Biochemist: The target is a DUF4406 domain-containing protein from bacteria: MENKMCYICSPYRGHVEDNVAYAKELTRVALDNGYAPVTPHLYLTQVLDESNPEQRKIGMAAGIEILKQCQYILIGSRKGLSEGMLDEIEEAYDAGLIELAITKHGLEKVYKGGQDEKVF

The starting nanobody, numbered sequentially along its chain, is: QVQLQESGGGLVQPGGSLRLSCAASGFTISSYDMGWFRQAPGKEREFVAASYSRYGSTNYADSVKGRFTISTDNAKNTVYLQMNSLNSGDTAVYYCAATEYGAGRIRRPEYVSYWGQGTQVTVSS

Predicted structure:
């Protein structure tokens, strides 16, 4: 079976309510396009205290391990890229995840090289 | 032939400002992630700023946040670094860098595809 797991990379810190809503939106977009979204900051933050440095380390490490089990990554860049998101993006490319981009045609795979369509 | 040509370096007093330019030829900067690195004598080349073309986002080293701004002009195929509130720690050779977009790894010098020749910035005390 094809691995359809798609890591949802989007901000959490800052305007948490707005960032959670955005993560839910991205999660729904992945579902509507036939992917299995994995959005750890929608649930790990339910059981970890982000203000505790050791618990934040645990959450970030767990997120990276989950990311490595996915085949795809969907990057929500509407609000910019945080340091944590950049770390996840770099890890995703190192691990060979395929980036999905939101286009006017739905979700499309981003291919390396100069011929890729740029639509966000 | 790919080329990155930096300009705008020079001598500046502490608290002053400079604007570096990086004119690209042989490729279109909107298809690449662009960045700036710097290297002081006896030190490793360090990341300064990045512009992520696909994401429309920027990122900065902590030491320059709030003082430096990276920007692009796609019509001129040129990347800029506006440097404000300069201090002696900013003295270095500044290098323009490019890597293919979608790699997301411009902050890592080992993944840089093209380097400029560098331009010297000296902040005199």
């Amino acid at each position: 079976m094809e691995n359809k797991m798609c890591y949802i990379c989007s901000p959490y810190r800052g305007h948490v309510e707005d960032n959670v809503a955005y993560a839910k939106e991205l999660t729904r977009v992945a579902l509507d396009n036939g992917y299995a979204p994995v959005t750890p900051h929608l649930y790990l933050t339910q059981v970890l205290d982000e203000s505790n440095p050791e618990q934040r380390k645990i959450g970030m490490a767990a997120g990276i391990e989950i990311l490595k089990q996915c085949q795809y990554i969907l990057i929500g860049s509407r609000k910019g890229l945080s340091e944590g998101m950049l770390d996840e993006i770099e890890e995703a490319y190192d691990a060979g995840l395929i980036e999905l981009a939101i286009t006017k045609h739905g979700l499309e795979k981003v291919y390396k090289g100069g011929q890729d369509e740029k639509v966000f | 032939q790919v080329q990155l040509q930096e300009s705008g370096g020079g001598l500046v007093q502490p608290g002053g400002s400079l604007r570096l330019s990086c004119a690209a030829s042989g490729f279109t900067i909107s298809s690449y992630d662009m960045g700036w690195f710097r290297q002081a004598p006896g030190k490793e080349r360090e990341f300064v700023a990045a512009s992520y073309s696909r994401y429309g986002s920027t990122n900065y080293a902590d030491s320059v946040k709030g003082r430096f701004t990276i920007s692009t002009d796609n019509a001129k195929n040129t990347v800029y670094l506006q440097m404000n509130s300069l201090n002696s720690g900013d003295t270095a050779v500044y290098y323009c860098a490019a890597t293919e977009y979608g790699a997301g790894r411009i902050r890592r010098p080992e993944y840089v595809s093209y380097w400029g020749q560098g331009t010297q910035v000296t902040v005199s005390s």

Structural biologist: Every structure and effect I describe comes from computational prediction rather than measurement.

Biochemist: With the starting nanobody as the reference, does R54I+E100R+Y101K leave binding intact?

Structural biologist: No, predicted binding is badly impaired, and no reliable complex emerges. In CDR2, R54 forms a salt bridge with target E99 and rests against V110 and F120. Isoleucine cannot supply that charge. CDR3 residues E100 and Y101 make little or no contact, so I suspect R54I, without being able to separate the substitutions.

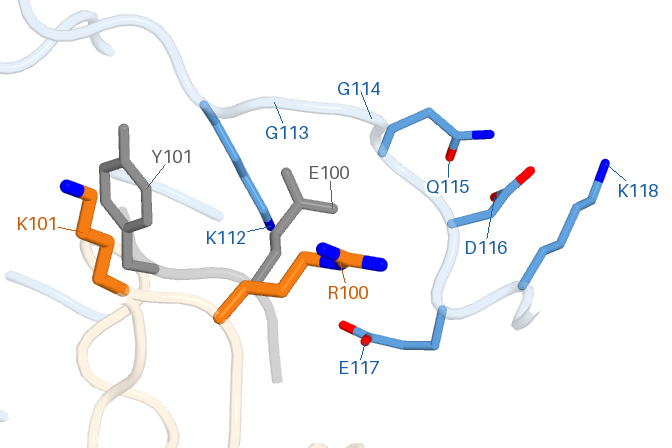
E100R+Y101K near target K112 to K118, with old side chains gray, new ones orange and target residues blue. In every panel, a dashed line is a polar contact in that particular model; a bond that most other predictions lack is treated as absent in the text.

Biochemist: Could R105V+R107K boost binding?

Structural biologist: No, predicted binding falls sharply, leaving no dependable pose. Both arginines sit in CDR3 and face an acidic target helix: R105 pairs with D94, and R107 with E83, D87 and E90. Valine removes a charge, while lysine keeps one but lacks the broad guanidinium group that can span several carboxylates. Either could matter.

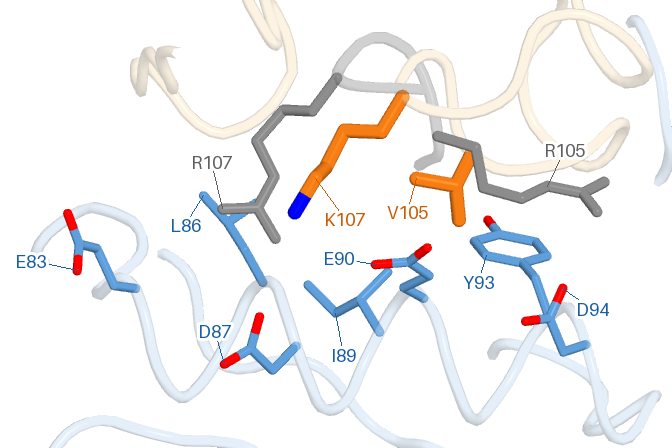
R105V+R107K beside target E83, D87, E90 and D94.

Biochemist: Predict the consequence of N59I+R107H+Y111N for target engagement.

Structural biologist: Much weaker engagement is expected, with no convincing placement. Binder N59 hydrogen-bonds to target E83, which an isoleucine side chain cannot do. Histidine is short and mostly neutral, so probably a poor substitute for R107 among the acids. Binder Y111 only grazes target D94.

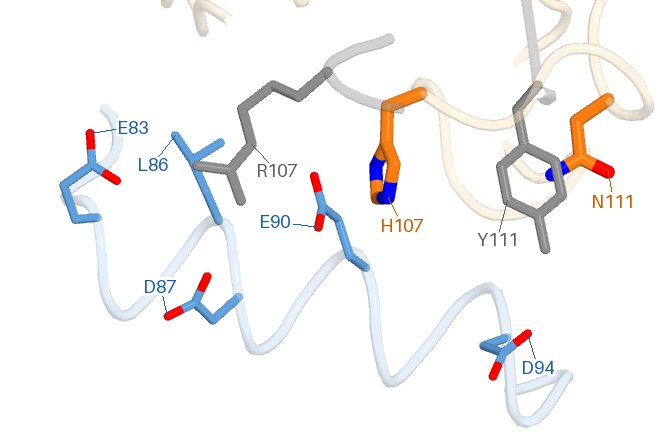
R107H+Y111N with target E83, D87, E90 and D94.

Biochemist: Before I order S57I+Y111W, does it hurt binding?

Structural biologist: Yes, predicted binding suffers severely, and the pose is unresolved. The small CDR2 residue S57 lies against target L81, where branched isoleucine may not fit. Tryptophan adds bulk near target D94 without complementing its charge. I cannot apportion the loss.

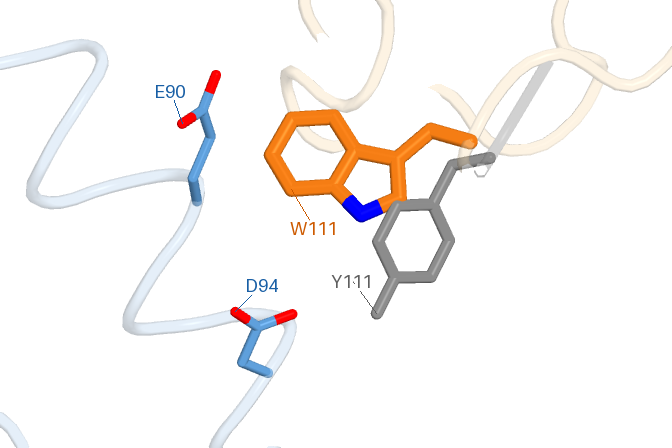
Y111W, overlaid on the reference pose, near target E90 and D94.

Biochemist: In which direction does S53P+Y101L+A103V push binding?

Structural biologist: Nowhere; predicted binding stays about level, and the reference stands. Binder positions 53 and 101 have no stable contact before or after, and V103 brushes target Y93 just as alanine does. These peripheral changes seem tolerated but add nothing.

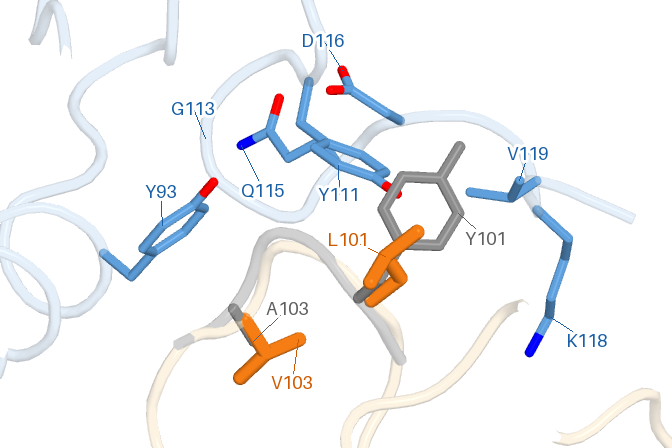
Y101L+A103V near target Y93, Y111 and V119.

Biochemist: Does binding survive S30G+R54P+Y111G?

Structural biologist: It is predicted to deteriorate greatly, with no credible complex. Proline removes R54's salt bridge to target E99 and constrains the CDR2 backbone. S30, in CDR1, has no steady contact and binder Y111 very little, although glycines there could loosen the loops.

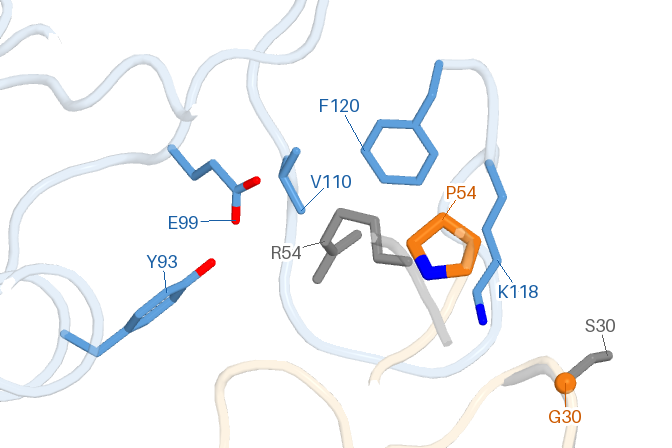
S30G+R54P, overlaid on the reference pose, with target E99, V110 and F120.

Biochemist: Could Y55V+N59R+R105Y strengthen binding?

Structural biologist: No, predicted binding weakens greatly, and the model settles on no pose. Binder Y55 nestles against target I75, S77 and L81 and hydrogen-bonds to E99, a reach valine lacks. N59R replaces a compact partner for target E83 with a long one, and R105Y removes the charge facing D94. Any of these could contribute.

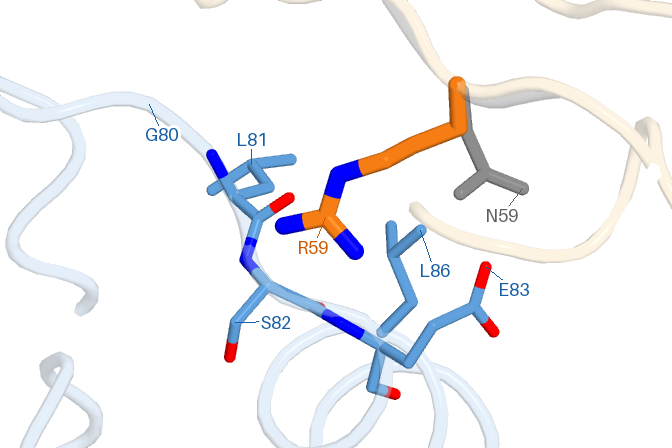
N59R, overlaid on the reference pose, near target L81, E83 and L86.

Biochemist: What do you predict for S30V+Y55M+Y101L?

Structural biologist: I predict far weaker engagement, without a trustworthy pose. Y101L is tolerated in an earlier mutant and S30 makes no lasting contact, so suspicion falls on Y55M. Methionine is hydrophobic, but offers neither a flat ring for target I75 and L81 nor a hydroxyl for E99.

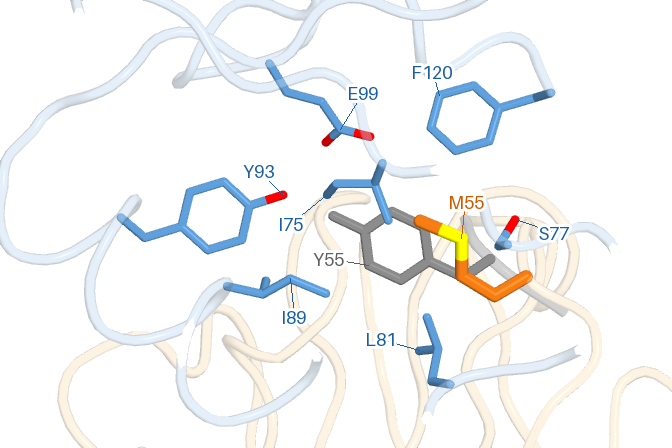
Y55M among target I75, S77, L81 and E99.

Biochemist: Before G102R+A103G+Y111R goes on the order sheet, does it hurt binding?

Structural biologist: No, it is predicted to help, and this mutant becomes the reference. Where G102 skims target Y93, R102 packs against the target's Y93 and Y111. G103 lightly touches the helix, and binder R111 turns a glancing contact with D94 into a salt bridge. Binder R105 also gains target E117, while Y52 loses L81 and R54 loses V110. Added positive charge plausibly suits this acidic surface, though no substitution is isolated.

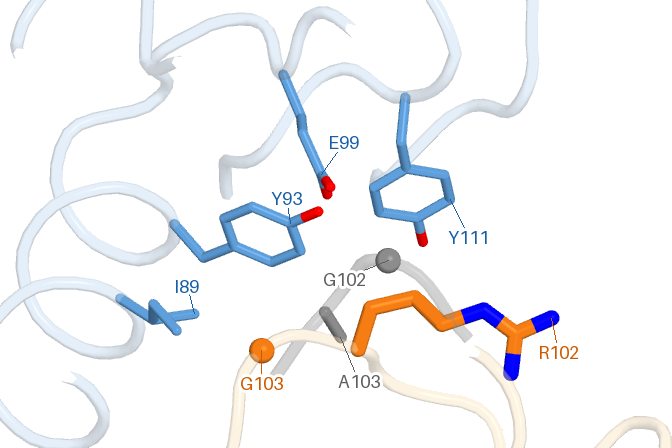
G102R+A103G beside target I89, Y93, E99 and Y111.

Biochemist: Which way does R54F+R102L+G103L push binding?

Structural biologist: Steeply downward in the prediction, with no reliable placement. Phenylalanine cannot preserve R54's salt bridge to target E99. Leucine shortens the side chain reaching the target's Y93 and Y111 from position 102, and may crowd the helix at 103.

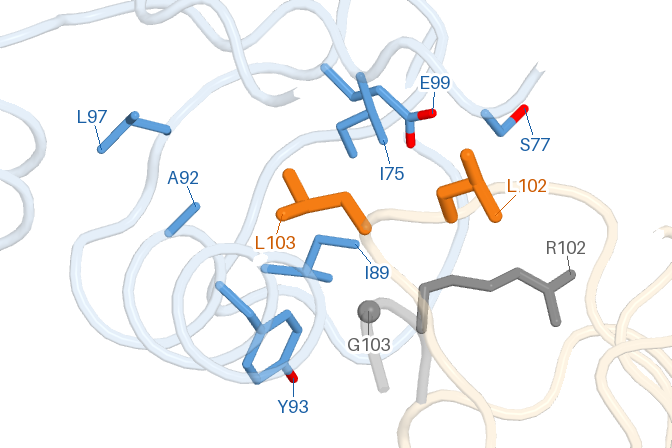
R102L+G103L near target I89, A92, Y93 and L97.

Biochemist: Does Y101A+G104V leave binding intact?

Structural biologist: Yes, and predicted binding improves, making this the new reference. G104 hardly reaches target L86, I89 and E90, whereas valine packs against them, plausibly filling a partly hydrophobic gap. Position 101, previously without steady contact, hydrogen-bonds through its backbone to target Y111. Binder Y52 regains L81, although R102 and R105 let go of Y93. Either substitution may drive the gain.

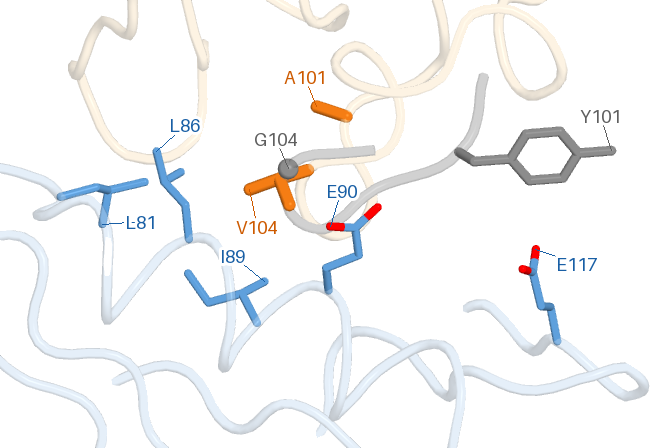
Y101A+G104V with target L86, I89, E90 and E117.

Biochemist: Could R102G+R107Y+R111Y boost binding?

Structural biologist: No, it is predicted to reduce binding heavily. In the reference, R102 pairs with target E117, R107 with D87 and E90, and R111 with D94. In the mutant, glycine just brushes target Y93 and both tyrosines merely graze E90. Binder R105 loses E117 too. Tyrosine apparently cannot replace positive charge along this helix.

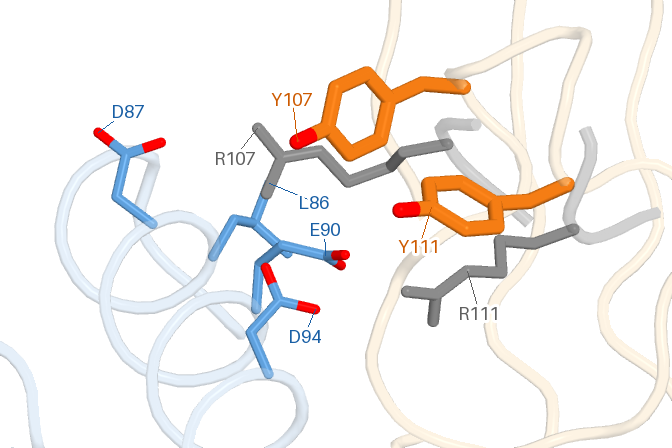
R107Y+R111Y facing target L86, D87, E90 and D94.

Biochemist: Predict the consequence of S31T+T99N+S113A.

Structural biologist: Stronger engagement is expected, so the reference now carries these too. None of these binder positions, 31 in CDR1 and the others in CDR3, contacts the target steadily before or after. Binder N59 gains a hydrogen bond to the backbone of target L81. The loops may shift subtly, but direct contacts do not explain the improvement.

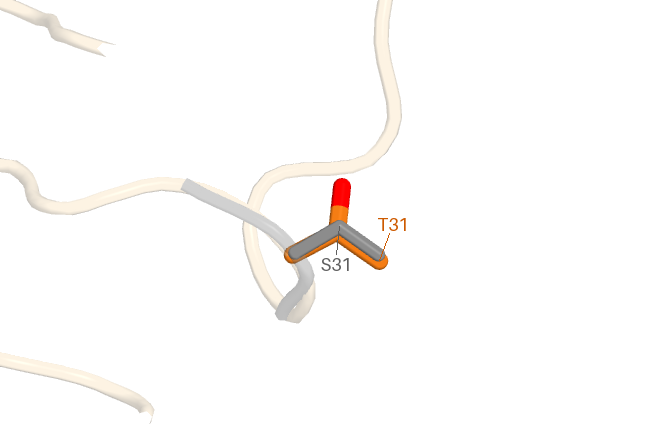
S31T, with no target residue close enough to draw.

Biochemist: Before I order S57L+R107L, does it hurt binding?

Structural biologist: Yes, predicted binding suffers badly, and no clear pose remains. Binder S57 now sits against target G80 and L81 and hydrogen-bonds to the L81 backbone, a snug spot that leucine may overfill. At 107, leucine might still touch target L86 but cannot pair with E83, D87 or E90.

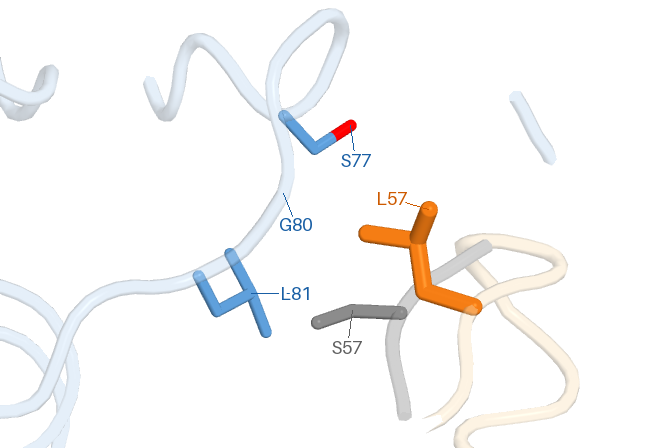
S57L beside target S77, G80 and L81.

Biochemist: In which direction does Y52H+R105S push binding?

Structural biologist: Far downward in the prediction, and the pose shifts. Histidine keeps Y52's contact with target L86, while position 105 trades its E117 salt bridge for a hydrogen bond to E90. Binder S57 and N59 lose their bonds to the L81 backbone, V104 leaves L86, and binder D62 approaches the like-charged target E83. The original residues may help hold the binder's orientation.

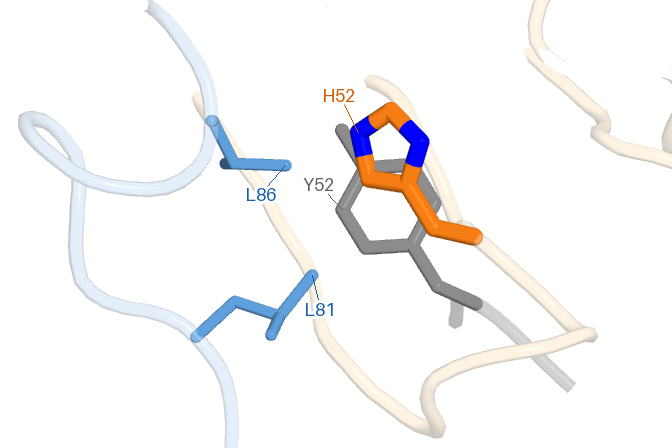
Y52H next to target L81 and L86.

Biochemist: Does Y52N+Y55K leave binding intact?

Structural biologist: No, predicted binding drops steeply, with no dependable complex. Asparagine offers target L86 less surface than Y52 does. Lysine could in principle pair with target E99, but gives up the Y55 ring lying against I75, S77 and L81. Losing aromatic packing in CDR2 is a plausible cause.

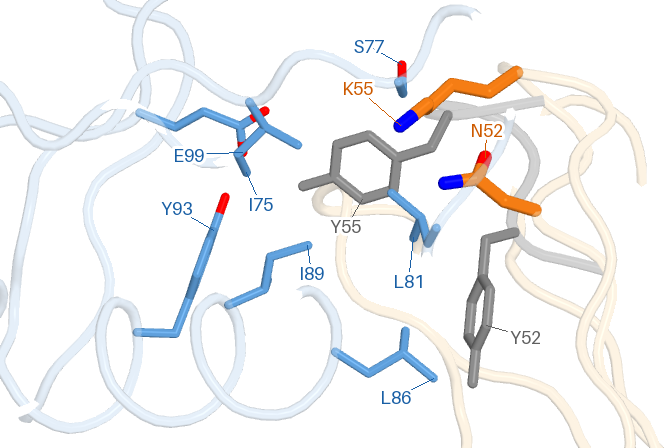
Y52N+Y55K, overlaid on the reference pose, with target I75, L81, L86 and E99.

Biochemist: Which design comes out best overall?

Structural biologist: The one carrying S31T+T99N+Y101A+G102R+A103G+G104V+Y111R+S113A. It has a confidently modelled interface and is predicted to bind far better than the starting nanobody.

Its sequence is: QVQLQESGGGLVQPGGSLRLSCAASGFTISTYDMGWFRQAPGKEREFVAASYSRYGSTNYADSVKGRFTISTDNAKNTVYLQMNSLNSGDTAVYYCAANEARGVRIRRPERVAYWGQGTQVTVSS

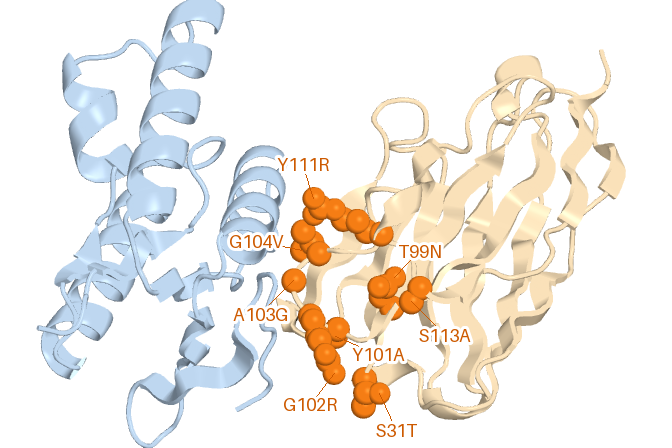
The final complex, with the target pale blue, the binder pale orange and side chains that differ from the start as orange spheres.

Biochemist: What does this target want from a binder?

Structural biologist: The predictions favor an arginine-rich CDR3: R107 facing target E83, D87 and E90, R108 facing E90, R111 facing D94, and R102 and R105 facing E117. They also favor a compact hydrophobic residue, V104, against target L86 and I89, beside a glycine at binder position 103.

In CDR2 they favor Y52 on target L86, R54 paired with E99, and Y55 covering I75 and L81 while hydrogen-bonding to E99. The small polar S57 and N59 suit the target's L81 backbone.

They argue against replacing the CDR2 tyrosines, enlarging position 57, or removing interface arginines, even for lysine at 107. Because every mutant combines substitutions, these individual preferences remain inferences.